The target is an anti-sigma factor antagonist from Janibacter: MALTISTSNSNGAVVVHCTGEIDVSTASQLRDAVQQVILGGSRSVAIDMTGVSFMDSTGLGVVVGRLKTLRREGGTLTIAATAERVRRVFEITGLDKVFVLYRDPADAARAAAETTG

The starting binder is a nanobody: EVQLVESGGGVVQPGGSLRLSCAASGFTFDAIFMYWYRQAAGIERELIASIFDEDLTLYVDSVKGRFTISRDNSENTMYLQMNSLRAEDTGLYYCAKIFRGANLSEYSSIDELAVWGQGTLVTVSS

This is the structural model for those sequences.
């Protein structure tokens, strides 16, 4: 149940790369990583979940909370995910109608940068 | 243990309004997402409104512009304001919640995950 997070800049957005599992024991790492990006002044953020094998409702709650924070600042949050079980978690909750889910992190980053403004 | 109690249903004429409430007992801090469903006679229960945060809501087309879902976490209550009611809105209304930490990947639909209330009856008749 480990989660590794790194960040990079791509296509005008900050990309938060996640590898592992996002659950009650790791979700705060994602929350804090995105919060640090926001505090650093970034408003176009993509979360790269293509390395994520599992995500529970705690993880989804973090993603929603970060979207709310970014929207208050005029920003955008997009998501890239490829594992069908991860994408289905968004579908079951209805969050696939709130977030645009990309398969390629570069596309998610580009979309975040193009939408912010 | 968590129990959901829907209230606010009743009999109303077409064009009228009702406000439904969904209260929870026990520890409800952990409810992350909340939903309203309705079930008319002879029809499967249908999702009509979703709330993921106070400003993050979705509606099915048949209720958009007429119904408003909201939540008040300080009062631990969810609401559905229903305006411009029509005969086809008649049915039993349920609230549902998804709790923090739920493993969603083991289920095929939200119906398998949701904590259901008992429902409140809305009748729209002339």
């Amino acid at each position: 149940m480990a989660l590794t997070i790194s960040t990079s800049n791509s296509n005008g957005a900050v990309v938060v790369h996640c590898t592992g599992e996002i659950d009650v024991s790791t979700a705060s790492q994602l929350r804090d990583a995105v919060q640090q990006v926001i505090l650093g002044g970034s408003r176009s953020v993509a979360i790269d979940m293509t390395g994520v094998s599992f995500m529970d409702s705690t993880g989804l709650g973090v993603v929603v909370g970060r979207l709310k924070t970014l929207r208050r600042e005029g920003g955008t949050l997009t998501i890239a995910a490829t594992a069908e079980r991860v994408r289905r978690v968004f579908e079951i909750t209805g969050l696939d109608k709130v977030f645009v889910l990309y398969r390629d992190p570069a596309d998610a980053a580009r979309a975040a940068a193009e939408t912010t403004g | 243990e968590v129990q959901l109690v829907e209230s606010g249903g009743g009999v109303v004429q077409p064009g009228g309004s009702l406000r439904l409430s969904c209260a929870a007992s026990g520890f409800t801090f952990d409810a992350i997402f909340m939903y309203w469903y309705r079930q008319a006679a002879g029809i499967e229960r249908e999702l009509i409104a979703s709330i993921f945060d106070e400003d993050l809501t979705l509606y099915v087309d048949s209720v958009k512009g007429r119904f408003t879902i909201s939540r008040d976490n300080s009062e631990n209550t969810m609401y559905l304001q229903m305006n411009s009611l029509r005969a086809e809105d008649t049915g039993l209304y349920y609230c549902a919640k998804i709790f923090r930490g739920a493993n969603l990947s083991e289920y095929s639909s939200i119906d398998e995950l949701a904590v259901w209330g008992q429902g409140t009856l809305v009748t729209v008749s002339s």

The site is mostly helical, formed by the target's S57 to R71 and R85 to V98 stretches and the adjoining S53 to D56 loop. The binder's CDR1 and CDR2 cover a hydrophobic patch made of target L60, V64, L95 and V98, bordered by K68 and K97, while the CDR3 backbone hydrogen-bonds to target S57 and T58. Numbering runs sequentially along each chain and follows no antibody scheme. All structures and binding outcomes here are computed predictions, and none has been measured.

## Candidate 1: L58Y+S105F

After L58Y+S105F, the binder is predicted to bind tighter. In CDR3, S105 offers only a backbone hydrogen bond to target R88, whereas the phenylalanine settles among target S53, F54, M55, R85, V86 and V89. In CDR2, the new tyrosine keeps the leucine's contact with target K97 but leaves V98. Binder L104 also gains a backbone hydrogen bond to target M55, and binder D55 a salt bridge to target R72. Burying the phenyl ring is the likeliest source of the gain, though the edits are not tested separately. Both carry forward.

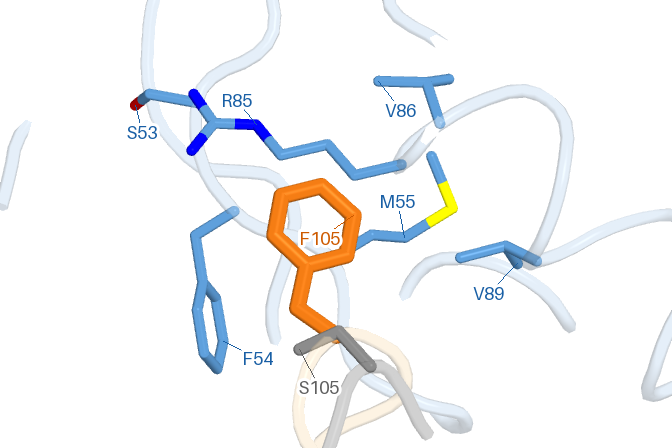
S105F, with the old side chain in gray, the new one in orange, and target S53, F54, M55, R85, V86 and V89 in blue. Each close-up shows one of several predicted models, with close polar atoms joined by dashes; the text goes by what most predictions agree on, which may be fewer bonds.

## Candidate 2: D55G

When D55G is introduced, the modelled complex is tighter. This CDR2 position gives up its salt bridge to target R72, and the glycine makes no lasting contact, but the backbone of binder E54 now hydrogen-bonds to target K68. Glycine may let the loop turn more comfortably. The edit joins the best design so far.

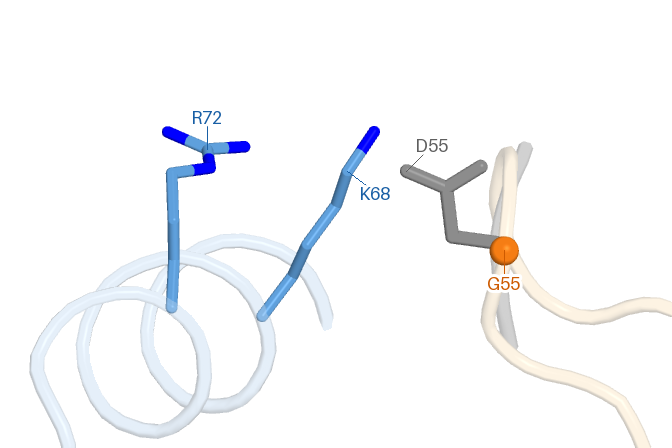
D55G, with target K68 and R72.

## Candidate 3: L56Y

Against the target, L56Y is predicted to make a worse binder. The CDR2 leucine rests on target L67 and V98. Tyrosine keeps these and reaches K68 and R71, but binder D53 stops packing against target K68. The ring may crowd that neighboring interaction, and the edit is dropped.

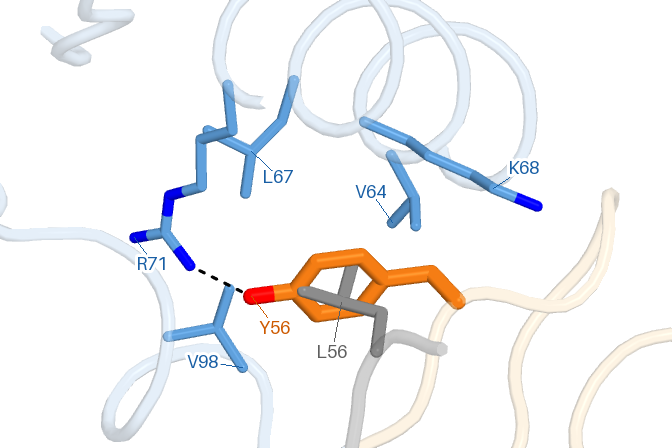
L56Y, with target V64, L67, K68, R71 and V98.

## Candidate 4: L56I

The computed result for L56I is tighter binding. Isoleucine retains target L67 and V98 and adds V64, K68 and R71, although binder E54 loses its hydrogen bond to target K68. Since leucine and isoleucine are the same size, branching nearer the backbone probably fits this helical face better. I56 is kept.

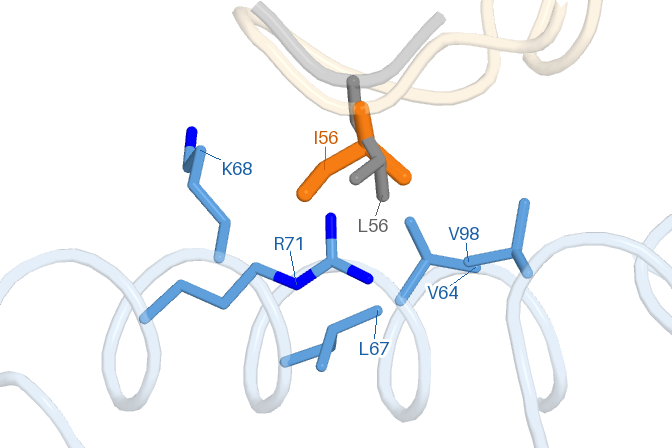
L56I, with target V64, L67, K68, R71 and V98.

## Candidate 5: L104H

After L104H, the binder is predicted to bind more loosely. The CDR3 leucine lies against target D56, S57, L60, V89 and T93 and pairs its backbone with that of M55. Histidine holds none of these, and binder F99 loses its hydrogen bond to target S57. A polar ring seems poorly suited to this partly hydrophobic spot, so leucine stays.

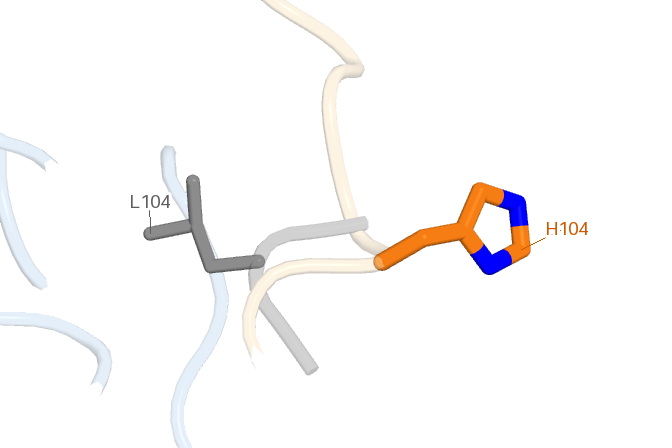
L104H, with the old binder laid onto the new pose.

## Candidate 6: F52I+F105T

With F52I+F105T, the predicted complex is far weaker. In CDR2, F52 covers target G94, L95 and V98, while isoleucine touches only V64. Threonine at binder position 105 keeps target F54 and V89 and gains a backbone hydrogen bond with M55, but loses S53, R85 and V86. Removing either ring could be costly, and this pair cannot apportion the loss. Neither edit is kept.

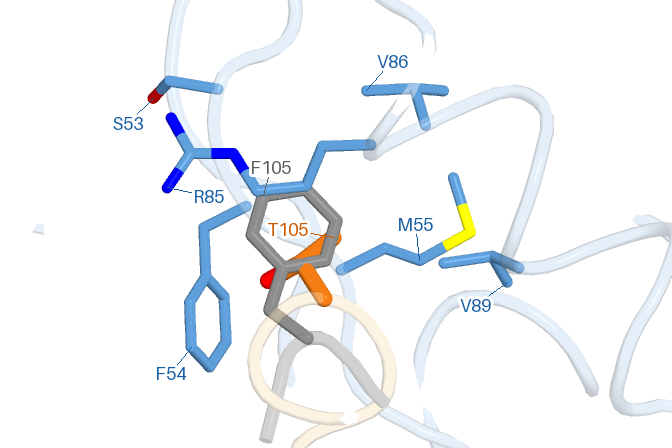
F105T, with target S53, F54, M55, R85, V86 and V89.

## Candidate 7: F52T

F52T makes for a worse binder in the prediction. Threonine also leaves target G94, L95 and V98 for V64, and binder D53 no longer rests against target K68. A small polar side chain presumably cannot cover the hydrophobic surface beneath the ring. The best design so far retains F52.

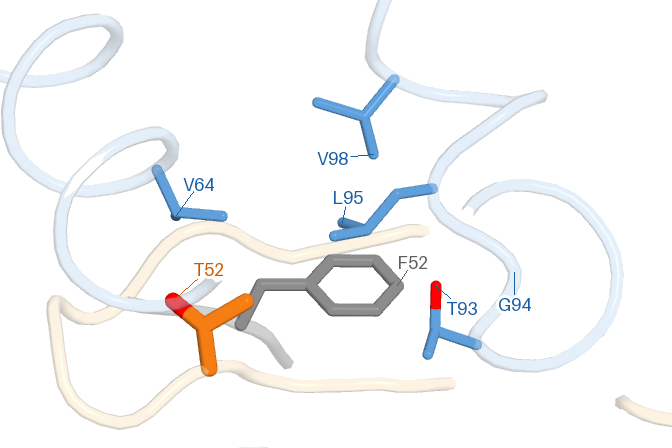
F52T, with target V64, T93, G94, L95 and V98.

## Candidate 8: F52L

For F52L, computed binding is much weaker. Leucine keeps target L95 and V98 and trades G94 for V64. Hydrophobicity alone thus seems insufficient, and the flat aromatic shape may be what matters. The contacts do not explain why leucine costs more than threonine. F52 stays.

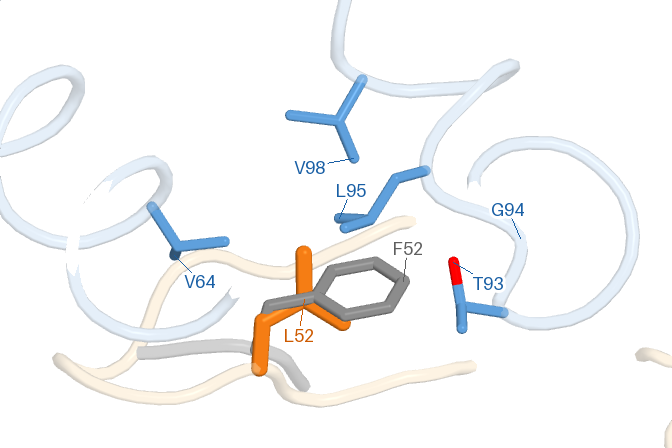
F52L, with target V64, T93, G94, L95 and V98.

## Candidate 9: I56Y+A102S

After I56Y+A102S, the binder is expected to bind far more loosely. Tyrosine touches the same target residues as isoleucine and adds a hydrogen bond to R71, while the CDR3 serine preserves alanine's backbone bonds to target S57. However, binder D53 loses both its packing and its salt bridge with target K68. That echoes L56Y and casts suspicion on the tyrosine, although A102S may contribute. Both are dropped.

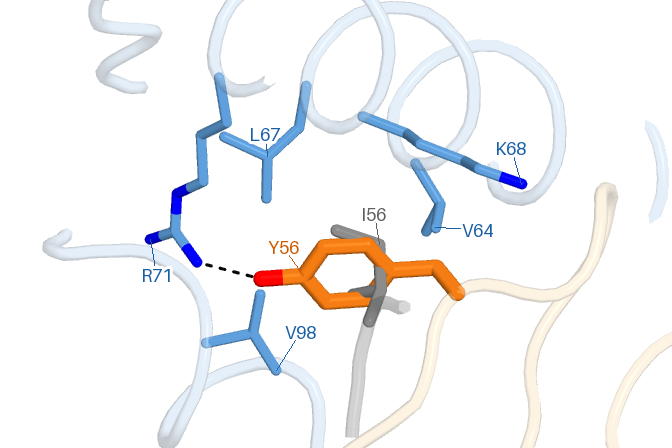
I56Y, with target V64, L67, K68, R71 and V98.

## Candidate 10: I110L

When I110L is introduced, the modelled complex is about as tight as before. Either side chain at this CDR3 position merely grazes target I92, so its branching probably matters little. The best design so far keeps I110.

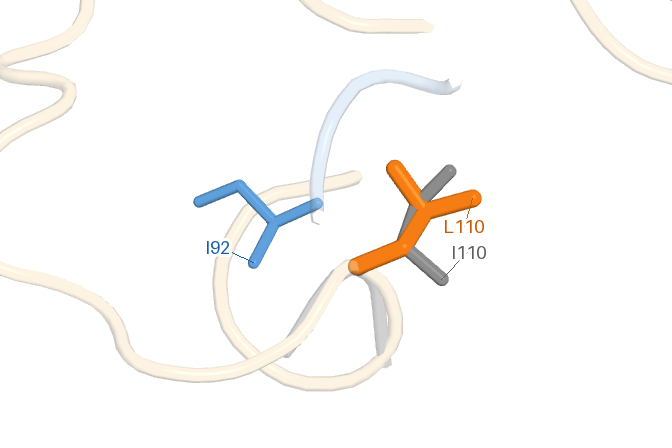
I110L, with target I92.

## Candidate 11: Y35L

Against the target, Y35L is expected to make a far worse binder. The CDR1 tyrosine leans on target T93 and hydrogen-bonds to its backbone, while leucine scarcely reaches it. Binder S50 picks up a bond to that backbone, but binder F52 loses target G94 and V98. The tyrosine may therefore both grip the target and help position F52. It stays.

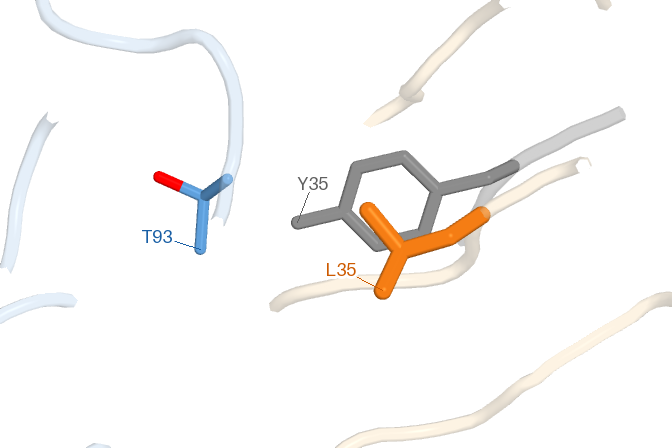
Y35L, with target T93.

## Candidate 12: T57V+I110T

Computed binding for T57V+I110T is essentially unaltered. In CDR2, T57 only brushes target V98, and valine has no lasting contact. In CDR3, T110 turns a glancing contact with target I92 into a hydrogen bond to its backbone. Such a peripheral bond may only replace one to water, or the edits may offset each other. Neither carries forward.

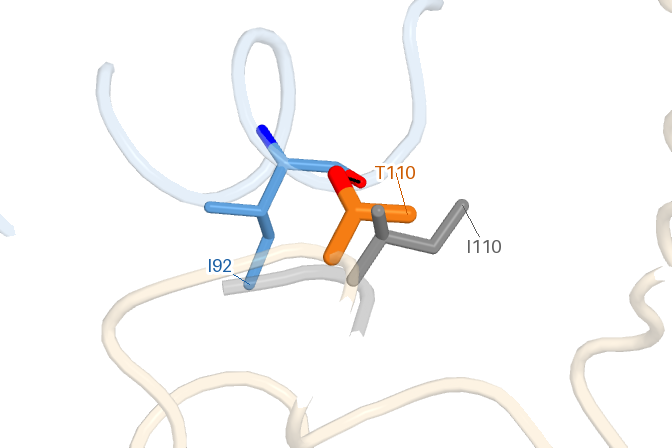
I110T, with target I92.

## Candidate 13: M34Q

After M34Q, the binder is predicted to bind more loosely. Neither side chain makes steady contact with the target, yet binder I32 loses target G61 and binder I56 loses target R71. This CDR1 position usually points into a nanobody's core, so a polar glutamine may unsettle the loop from beneath. Methionine is retained.

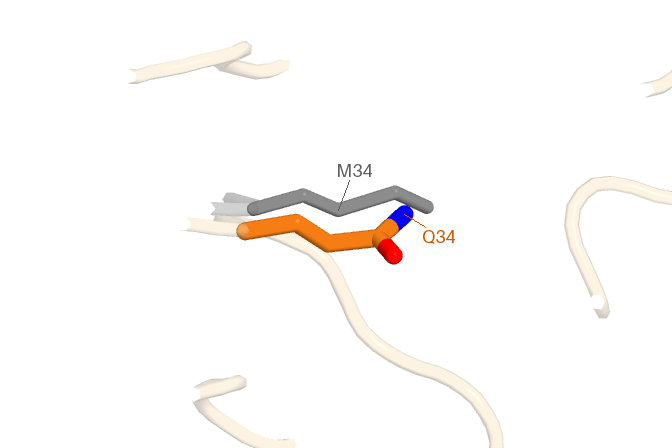
M34Q in the binder, seen close up.

## Candidate 14: Y35N

With Y35N, the predicted complex is far weaker. The binder can no longer be placed reliably on the target, so there are no new contacts to interpret. Asparagine can hydrogen-bond but, like leucine, is probably too short to reproduce the tyrosine's hold on target T93. The edit is dropped.

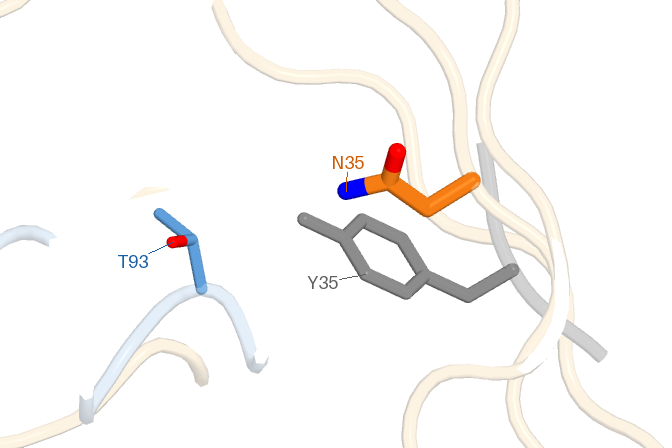
Y35N, with target T93.

## Candidate 15: F99N

F99N makes for an essentially unchanged binder in the prediction. This CDR3 residue hydrogen-bonds to target S57 through its backbone, as asparagine also does, which probably explains the tolerance. The best design so far keeps F99.

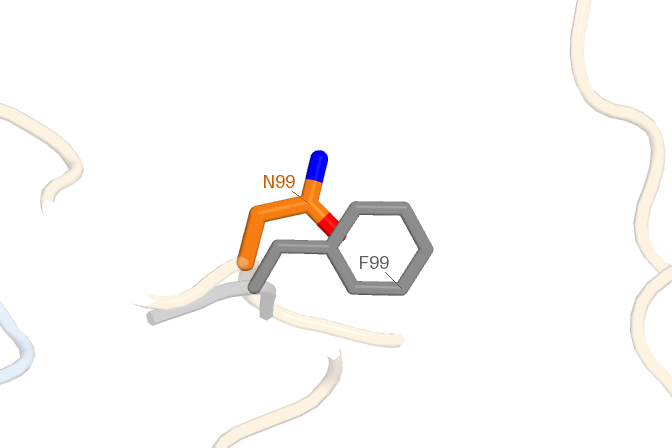
F99N in the binder, seen close up.

## The best design and what the target favors

The best design overall is candidate 4, which carries D55G+L56I+L58Y+S105F: EVQLVESGGGVVQPGGSLRLSCAASGFTFDAIFMYWYRQAAGIERELIASIFDEGITYYVDSVKGRFTISRDNSENTMYLQMNSLRAEDTGLYYCAKIFRGANLFEYSSIDELAVWGQGTLVTVSS

It is predicted to bind far better than the starting nanobody, and its interface is modelled with confidence.

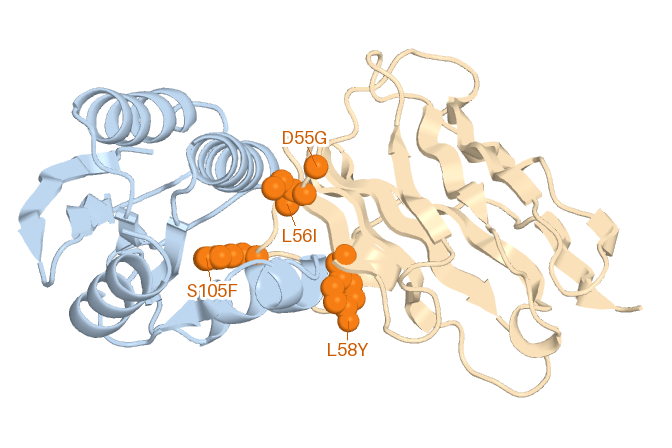
The whole final complex, with the target in pale blue, the binder in pale orange, and side chains that differ from the start as orange spheres.

The predictions favor well-fitted hydrophobic side chains supported by specific polar bonds. On the binder, that means a tyrosine at 35 to reach the backbone of target T93, a phenylalanine at 52 over target G94, L95 and V98, and a leucine at 104 against target L60 and V89. At binder position 56 they prefer isoleucine, beside a glycine at 55, with D53 free to pair with target K68. They also favor binder F105 between target F54 and V89, though its gain is seen only together with binder Y58.

The CDR3 backbone from 99 to 104 supplies hydrogen bonds to target M55, S57 and T58, and binder positions 99 and 110 tolerate the side chains tried. The predictions argue against removing the binder's rings at 35 or 52, placing tyrosine at 56, or putting polar residues at 104 or the probably buried 34. An added contact or hydrogen bond is not enough to raise predicted affinity, especially when it comes at the expense of these anchors.